User: The target is an HTH marR-type domain-containing protein.

Target sequence: MSESPDLPSSIGVLLRLLNQNFSMHVGQALAEAGFGDLGQMHSNVFTFVPEEGIQVSELATLARVRKQTMAQAVEELEKRGYIERHPDPSDKRGRLVFLTEKGKQVRPTAMQAGEKVEAHWSELLGEKELEDLRRLLQTLLRKLSEEGPA

Starting binder sequence: MKTKEEWKEKLKEFDKFLSEALKIYREIEREIREFREDGGDKELAEELEEELTEKFYEIIMKGYEEIFQ

All structures and binding effects here are computed predictions, not measurements.

The binder's I60, in helix 2, touches target F48 and L62. What is the impact of I60V on binding strength?

Advisor: Predicted binding strength increases, and this variant becomes the parent. The smaller valine still reaches target F48 and L62. Elsewhere, binder L22 gains contact with target P50, while binder L11 loses a backbone hydrogen bond to target R107. The helices may settle differently, but the contacts do not clearly explain the gain.

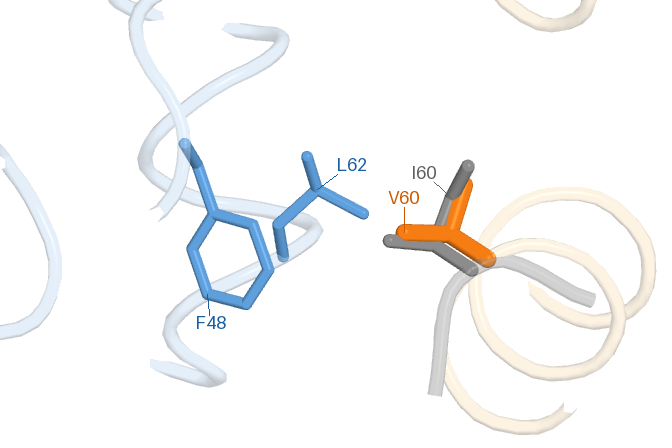
I60V beside target F48 and L62, with the old side chain gray, the new one orange and target residues blue. These views use one predicted model apiece and draw its polar contacts as dashes; the text follows the consensus of the predictions, so the two can differ.

User: Binder Y57, also in helix 2, rests against target L62 and R64. Does Y57D bring stronger binding than the parent's?

Advisor: No, predicted binding weakens. Aspartate forms a salt bridge with target R64 but leaves L62, and binder E54 loses its own bridge to that arginine. The new charge pair probably cannot replace the ring's broad contact.

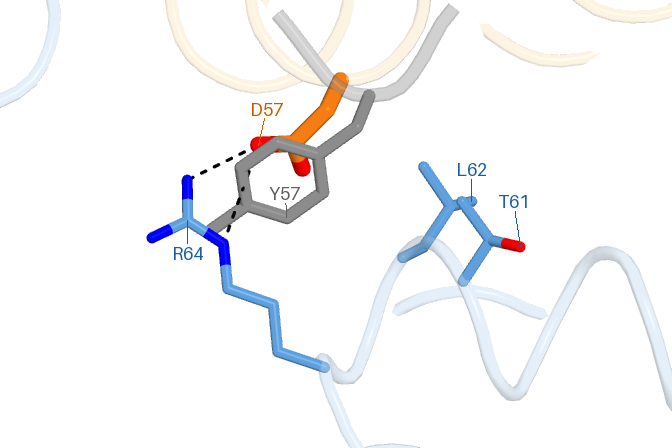
Y57D with target T61, L62 and R64.

User: Near the binder's N-terminus, M1 grazes target E115, and K4 brushes target P108 and Q112. Does M1S+K4Q compromise binding?

Advisor: No, it is predicted to roughly match the parent, which stays. The backbone of S1 hydrogen-bonds to target E115, and the Q4 side chain to target T109. Such bonds may add little because water competes for the same groups.

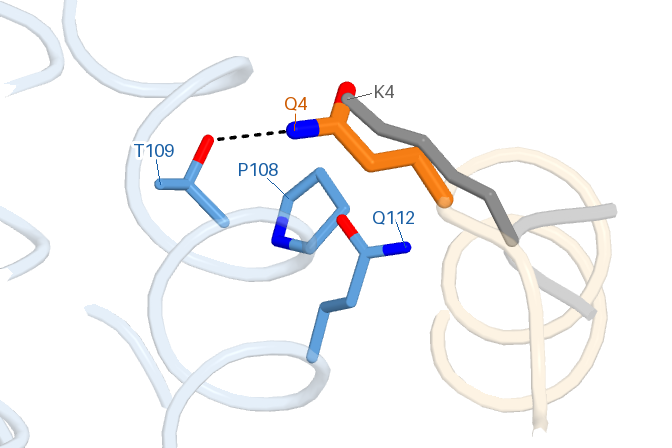
K4Q with target P108, T109 and Q112.

User: In binder helix 1, D15 touches target P50, and L18 lies against target F48 and P50. How does D15H+L18F affect binding?

Advisor: Predicted binding strength falls sharply. H15 hydrogen-bonds to the backbone of target T47, and F18 adds target I54 and L62 to the leucine's contacts, while binder L22 loses target P50. The larger ring may crowd its neighbors, or the lost negative charge may matter; the two changes cannot be separated here.

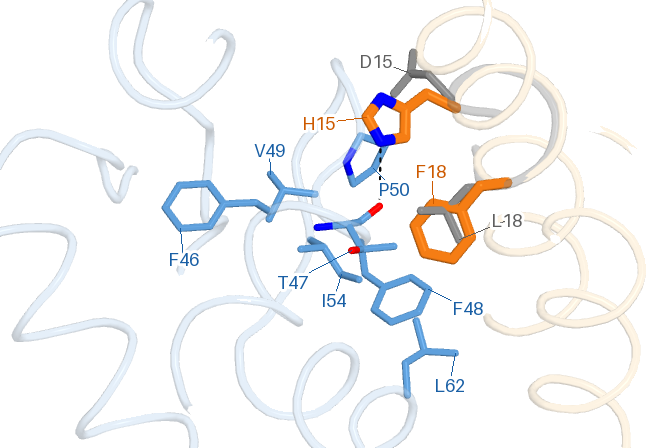
D15H+L18F with target T47, F48, P50, I54 and L62.

User: Binder E37, in helix 1, has no lasting target contact, while Y57 meets target L62 and R64. Does E37W+Y57Q strengthen binding?

Advisor: No, modeled binding is weaker. W37 does not engage the target either. Q57 touches target T61 and R64 and hydrogen-bonds to the T61 backbone, but leaves L62, and the bridge from binder E54 to target R64 disappears again. Losing the tyrosine is the likelier cause, given Y57D, though E37W may contribute.

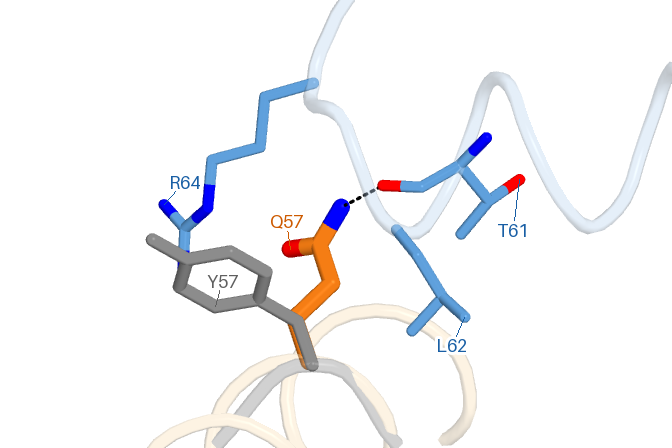
Y57Q with target T61, L62 and R64.

User: Binder R33, in helix 1, sits near another positive charge, target R93. Does R33Q compromise binding?

Advisor: No, predicted binding is about the same, and the change is not kept. Glutamine removes the like-charge pairing and makes no stable target contact, while binder L11 loses target M111. The repulsion probably costs little.

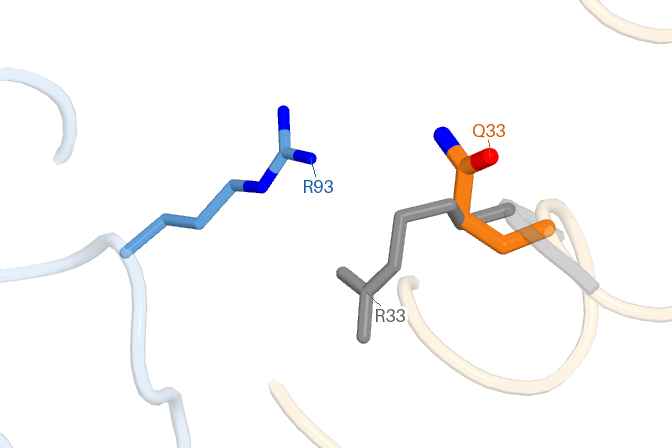
R33Q with target R93.

User: Binder K4 skims target P108 and Q112, and L22, midway along helix 1, contacts target P50, I54 and E58. What does K4A+L22V do to binding?

Advisor: Predicted binding strength is essentially unaffected, so the parent stays. A4 keeps the same faint contacts. V22 retains only target I54, and binder R26 loses its hydrogen bond to the backbone of target G53. A smaller nonpolar residue appears adequate at position 22, at least alongside K4A.

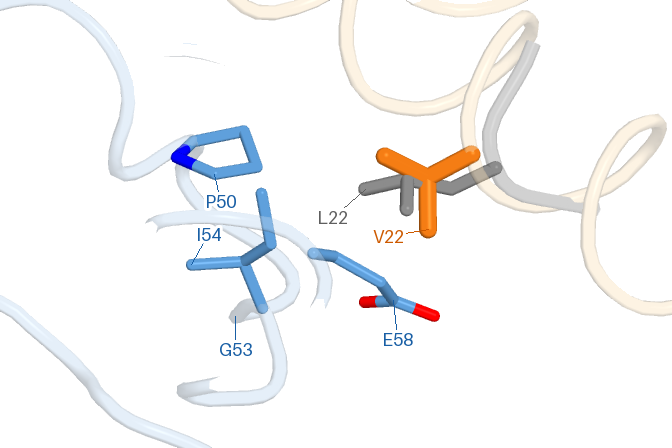
L22V with target P50, G53, I54 and E58.

User: Binder Y64, in helix 2, leans on target T47. Does Y64E bind more strongly than the parent?

Advisor: No, it is predicted to bind far more weakly. Glutamate trades target T47 for a salt bridge with R107. Binder F14 loses target F48, binder L22 and Y25 lose target E58, and binder D15 ends up near the like-charged target E51 and E52. This spread suggests that the tyrosine helps seat the whole binder.

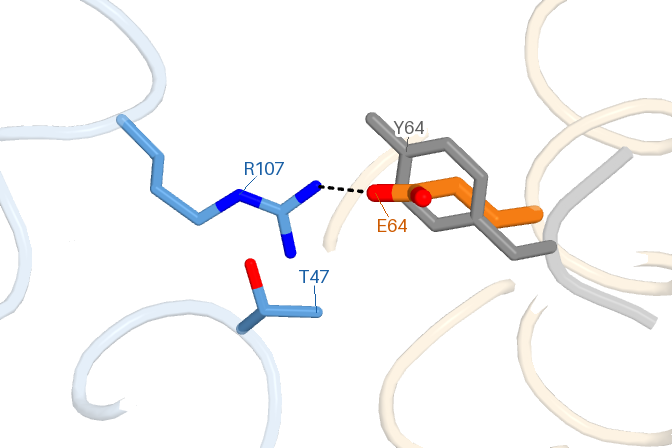
Y64E with target T47 and R107.

User: Binder K2 hydrogen-bonds through its backbone to target E115. R26, in helix 1, forms a salt bridge with target E58 and a hydrogen bond to the backbone of target G53. Does K2Y+R26Y compromise binding?

Advisor: Yes, severely, according to the prediction. Y2 preserves the backbone bond. Y26 lies against target E58 and hydrogen-bonds to it and to the Q55 backbone, but the salt bridge and the G53 bond are gone. Losing the arginine is a plausible cause, although this pair does not isolate it.

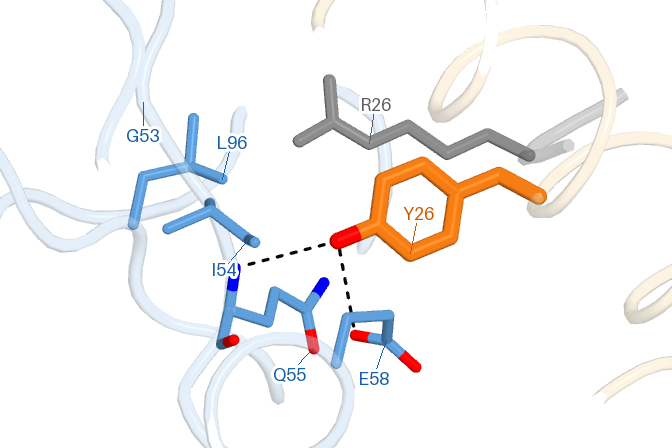
R26Y with target G53, Q55 and E58.

User: Binder M1 lightly touches target E115. W7, early in helix 1, contacts target M111 and E115 and hydrogen-bonds to the latter. What is the effect of M1S+W7Y?

Advisor: Computed binding strength decreases. S1 makes no lasting contact. Y7 keeps target M111 and hydrogen-bonds to R107 but loses E115, as does the backbone of binder K2. Since M1S is tolerated alongside K4Q, suspicion falls on the smaller ring, which may be unable to span target M111 and E115.

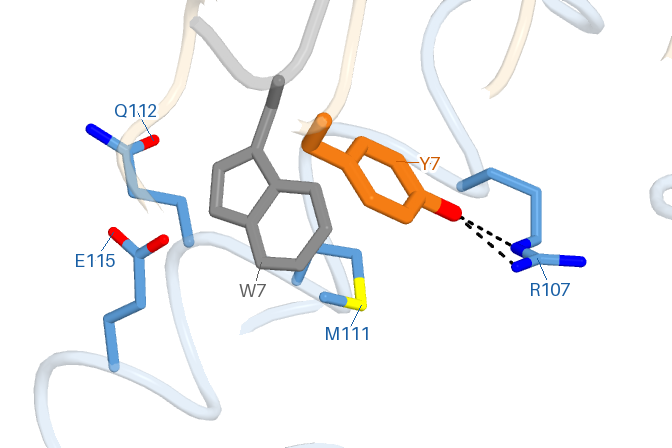
W7Y with target R107, M111, Q112 and E115.

User: Binder R26 links target E58 and the G53 backbone. Does R26N alone give stronger binding?

Advisor: No, predicted binding weakens. Asparagine hydrogen-bonds to target E58 but loses the salt bridge and the G53 bond. New contacts from binder L18 to target L62 and binder S19 to target E52 do not make up for it. Arginine's reach and charge both seem useful here.

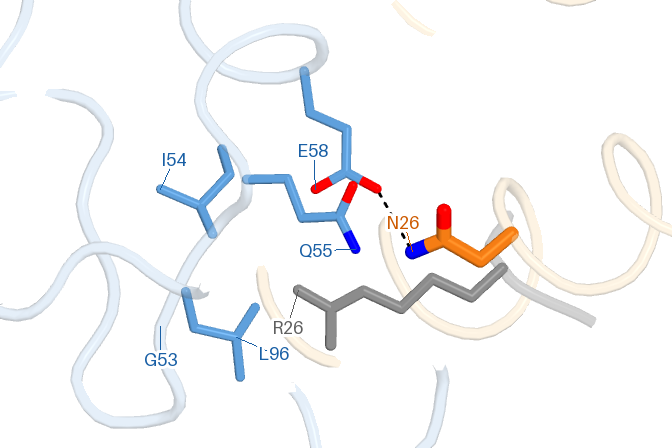
R26N with target G53, Q55 and E58.

User: Binder K4 makes faint contact with target P108 and Q112, and binder Y57 lies across target L62 and R64. Does K4T+Y57L compromise binding?

Advisor: Yes, the variant is predicted to bind more weakly than the parent. T4 rests on target P108. L57 keeps target L62 but loses R64, while binder Y25 loses target E58 and binder T53 loses target T61. K4T may play a part, but aspartate, glutamine and leucine at position 57 all fail to cover target L62 and R64 together, which suggests that the tyrosine's breadth is what counts.

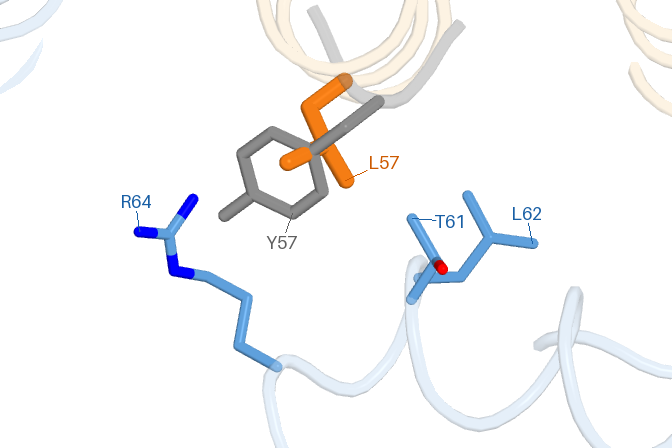
Y57L with target T61, L62 and R64.

User: Binder L22 sits against target P50, I54 and E58. What is the impact of L22Q?

Advisor: Predicted binding strength decreases. Glutamine keeps target I54 and E58, loses P50, and hydrogen-bonds to E58 and the G53 backbone. Binder R26 gives up that backbone and gains bonds to target D88 and S90. Valine is tolerated despite also costing the P50 contact and the arginine's G53 bond, so the likelier problem is a polar amide against the nonpolar target I54.

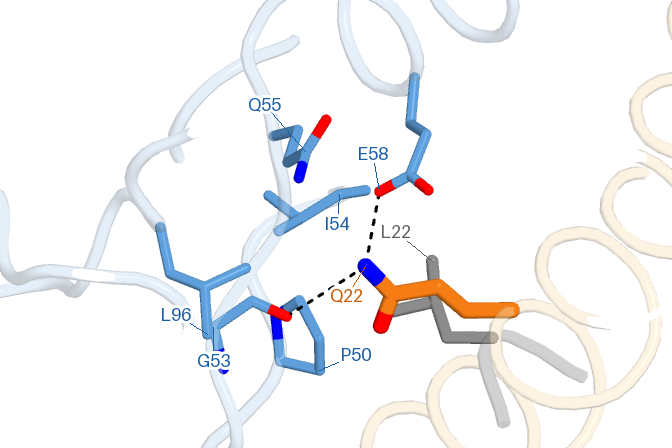
L22Q with target P50, G53, I54 and E58.

User: Binder F14, in helix 1, meets target F48, while R26 holds target E58 and G53. Does F14Y+R26Y strengthen binding?

Advisor: No, predicted binding strength drops steeply. Y14 leaves target F48, touching R107 and hydrogen-bonding to the T47 backbone instead. Y26 hydrogen-bonds to target E58 without a salt bridge, and binder L22 loses target I54 and E58. This variant and K2Y+R26Y both fare very poorly, which casts suspicion on R26Y, but the added hydroxyl at position 14 could also hurt.

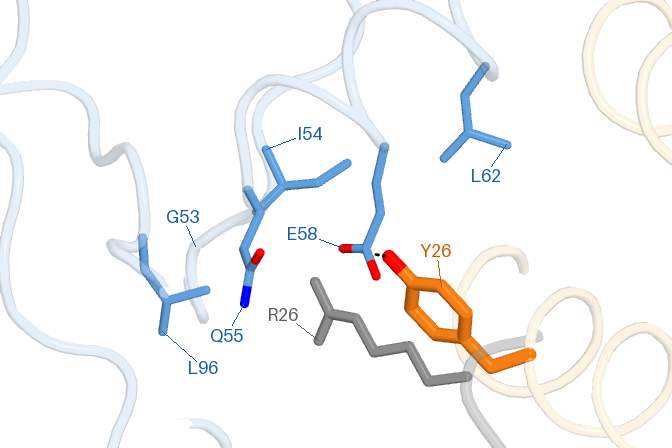
R26Y with target G53, I54, Q55 and E58.

User: Binder L11, in helix 1, touches target R107, P108 and M111, and binder T53, in helix 2, touches target T61. Does L11W+T53N compromise binding?

Advisor: No, stronger binding is predicted, and this variant becomes the parent, with I60V retained. W11 keeps target R107 and M111 and exchanges P108 for T47, while binder K4 settles against target P108. N53 still touches target T61. The broad indole plausibly fills the space between target T47 and M111 better, although neither change is tested alone.

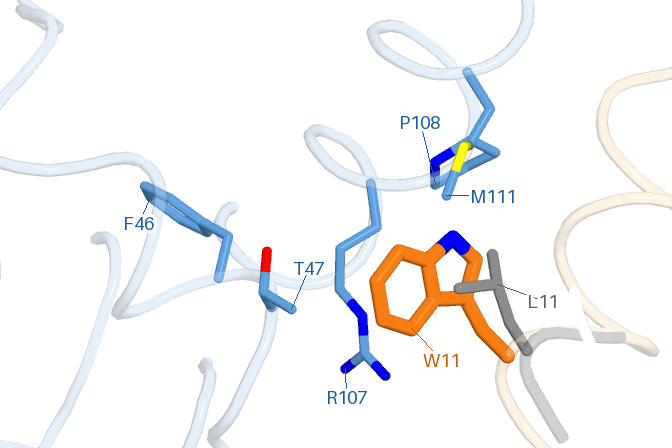
L11W with target T47, R107, P108 and M111.

User: In this parent, binder F14 still rests on target F48. How does F14D affect binding strength?

Advisor: The prediction is a large decrease. Aspartate abandons target F48 for a salt bridge with R107. Binder W11 loses target T47, and binder W7 loses its hydrogen bond to target E115. As with Y64E, pairing with that arginine seems a poor substitute for aromatic contact.

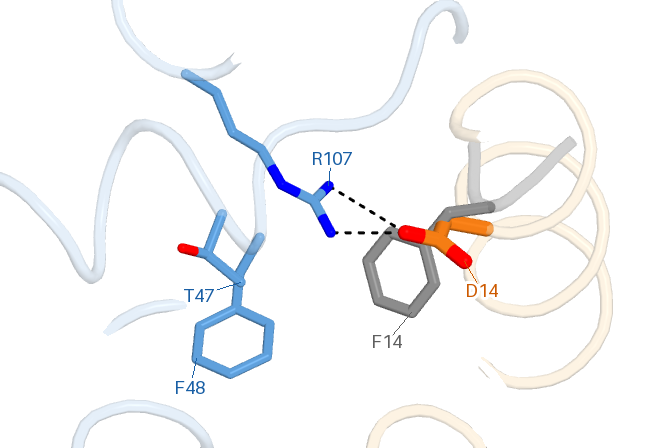
F14D with target T47, F48 and R107.

User: Binder W7 now contacts target P108, M111 and E115, with a hydrogen bond to E115. Binder E13, in the same helix, has no stable target partner. Does W7K+E13I bring stronger binding?

Advisor: No, modeled binding weakens. K7 forms a salt bridge with target E115 but loses P108 and M111, and I13 stays unengaged. Binder M1 also loses target E115 and K116. Together with M1S+W7Y, this suggests that the tryptophan's broad surface matters, though neither variant isolates it.

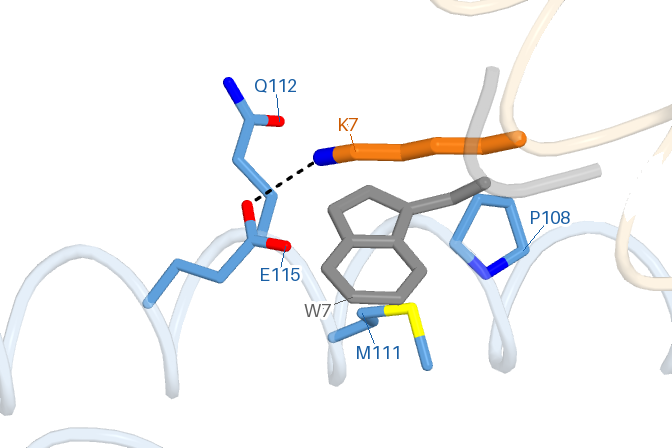
W7K with target P108, M111, Q112 and E115.

User: Binder K4 now lies along target P108, T109 and Q112 and hydrogen-bonds to T109. Does K4R compromise binding?

Advisor: No, predicted binding about matches the parent, which is retained. Arginine keeps target P108 and the T109 bond, loses Q112, and hydrogen-bonds to the side chain and backbone of Q105. Extra polar bonds at this end again seem to add little.

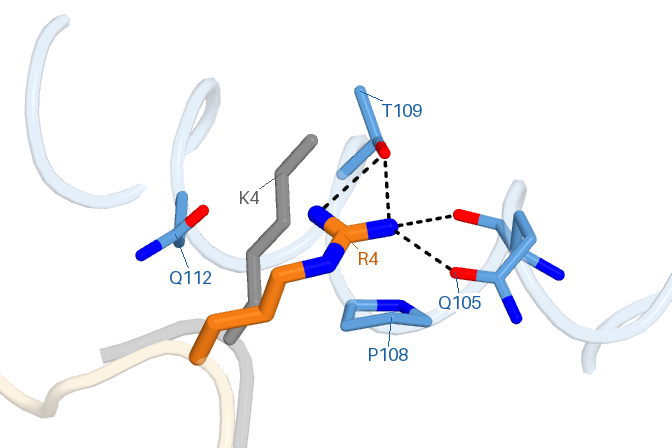
K4R with target Q105, P108, T109 and Q112.

User: Which design is best overall?

Advisor: The one carrying L11W+T53N+I60V. It is predicted to bind far better than the starting binder, and its interface is modeled with confidence.

Its sequence: MKTKEEWKEKWKEFDKFLSEALKIYREIEREIREFREDGGDKELAEELEEELNEKFYEIVMKGYEEIFQ

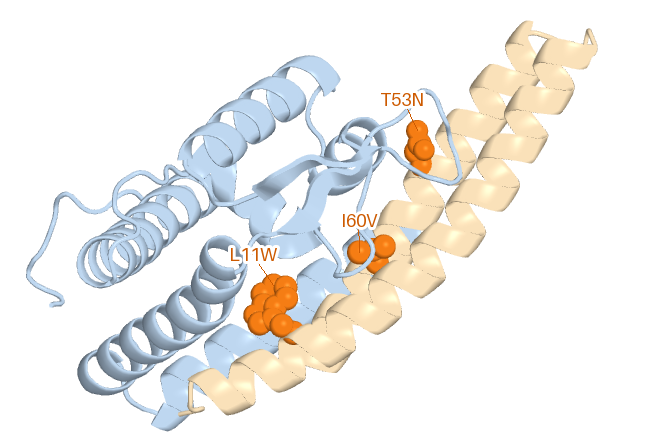
The whole final complex, with the target pale blue, the binder pale orange and the side chains changed by L11W+T53N+I60V as orange spheres.

User: What does this target want from a binder?

Advisor: The predictions favor nonpolar cover for target F48, P50, I54 and L62, supplied by binder F14, L18, L22, F56, Y57, V60 and M61. Binder W7, W11 and Y64 extend aromatic contact across target T47 and M111. Size has to suit the site: valine beats isoleucine at binder position 60, leucine or valine serves at 22, and tyrosine outperforms every replacement tried at 57. A long, positive side chain is favored at binder position 26, facing target E58, while positions 1, 4 and 33 appear tolerant.

The predictions argue against acidic residues at binder positions 14, 57 and 64, glutamine at 22, and the combination D15H+L18F. Above all, they disfavor giving up an aromatic contact to gain a salt bridge or hydrogen bond.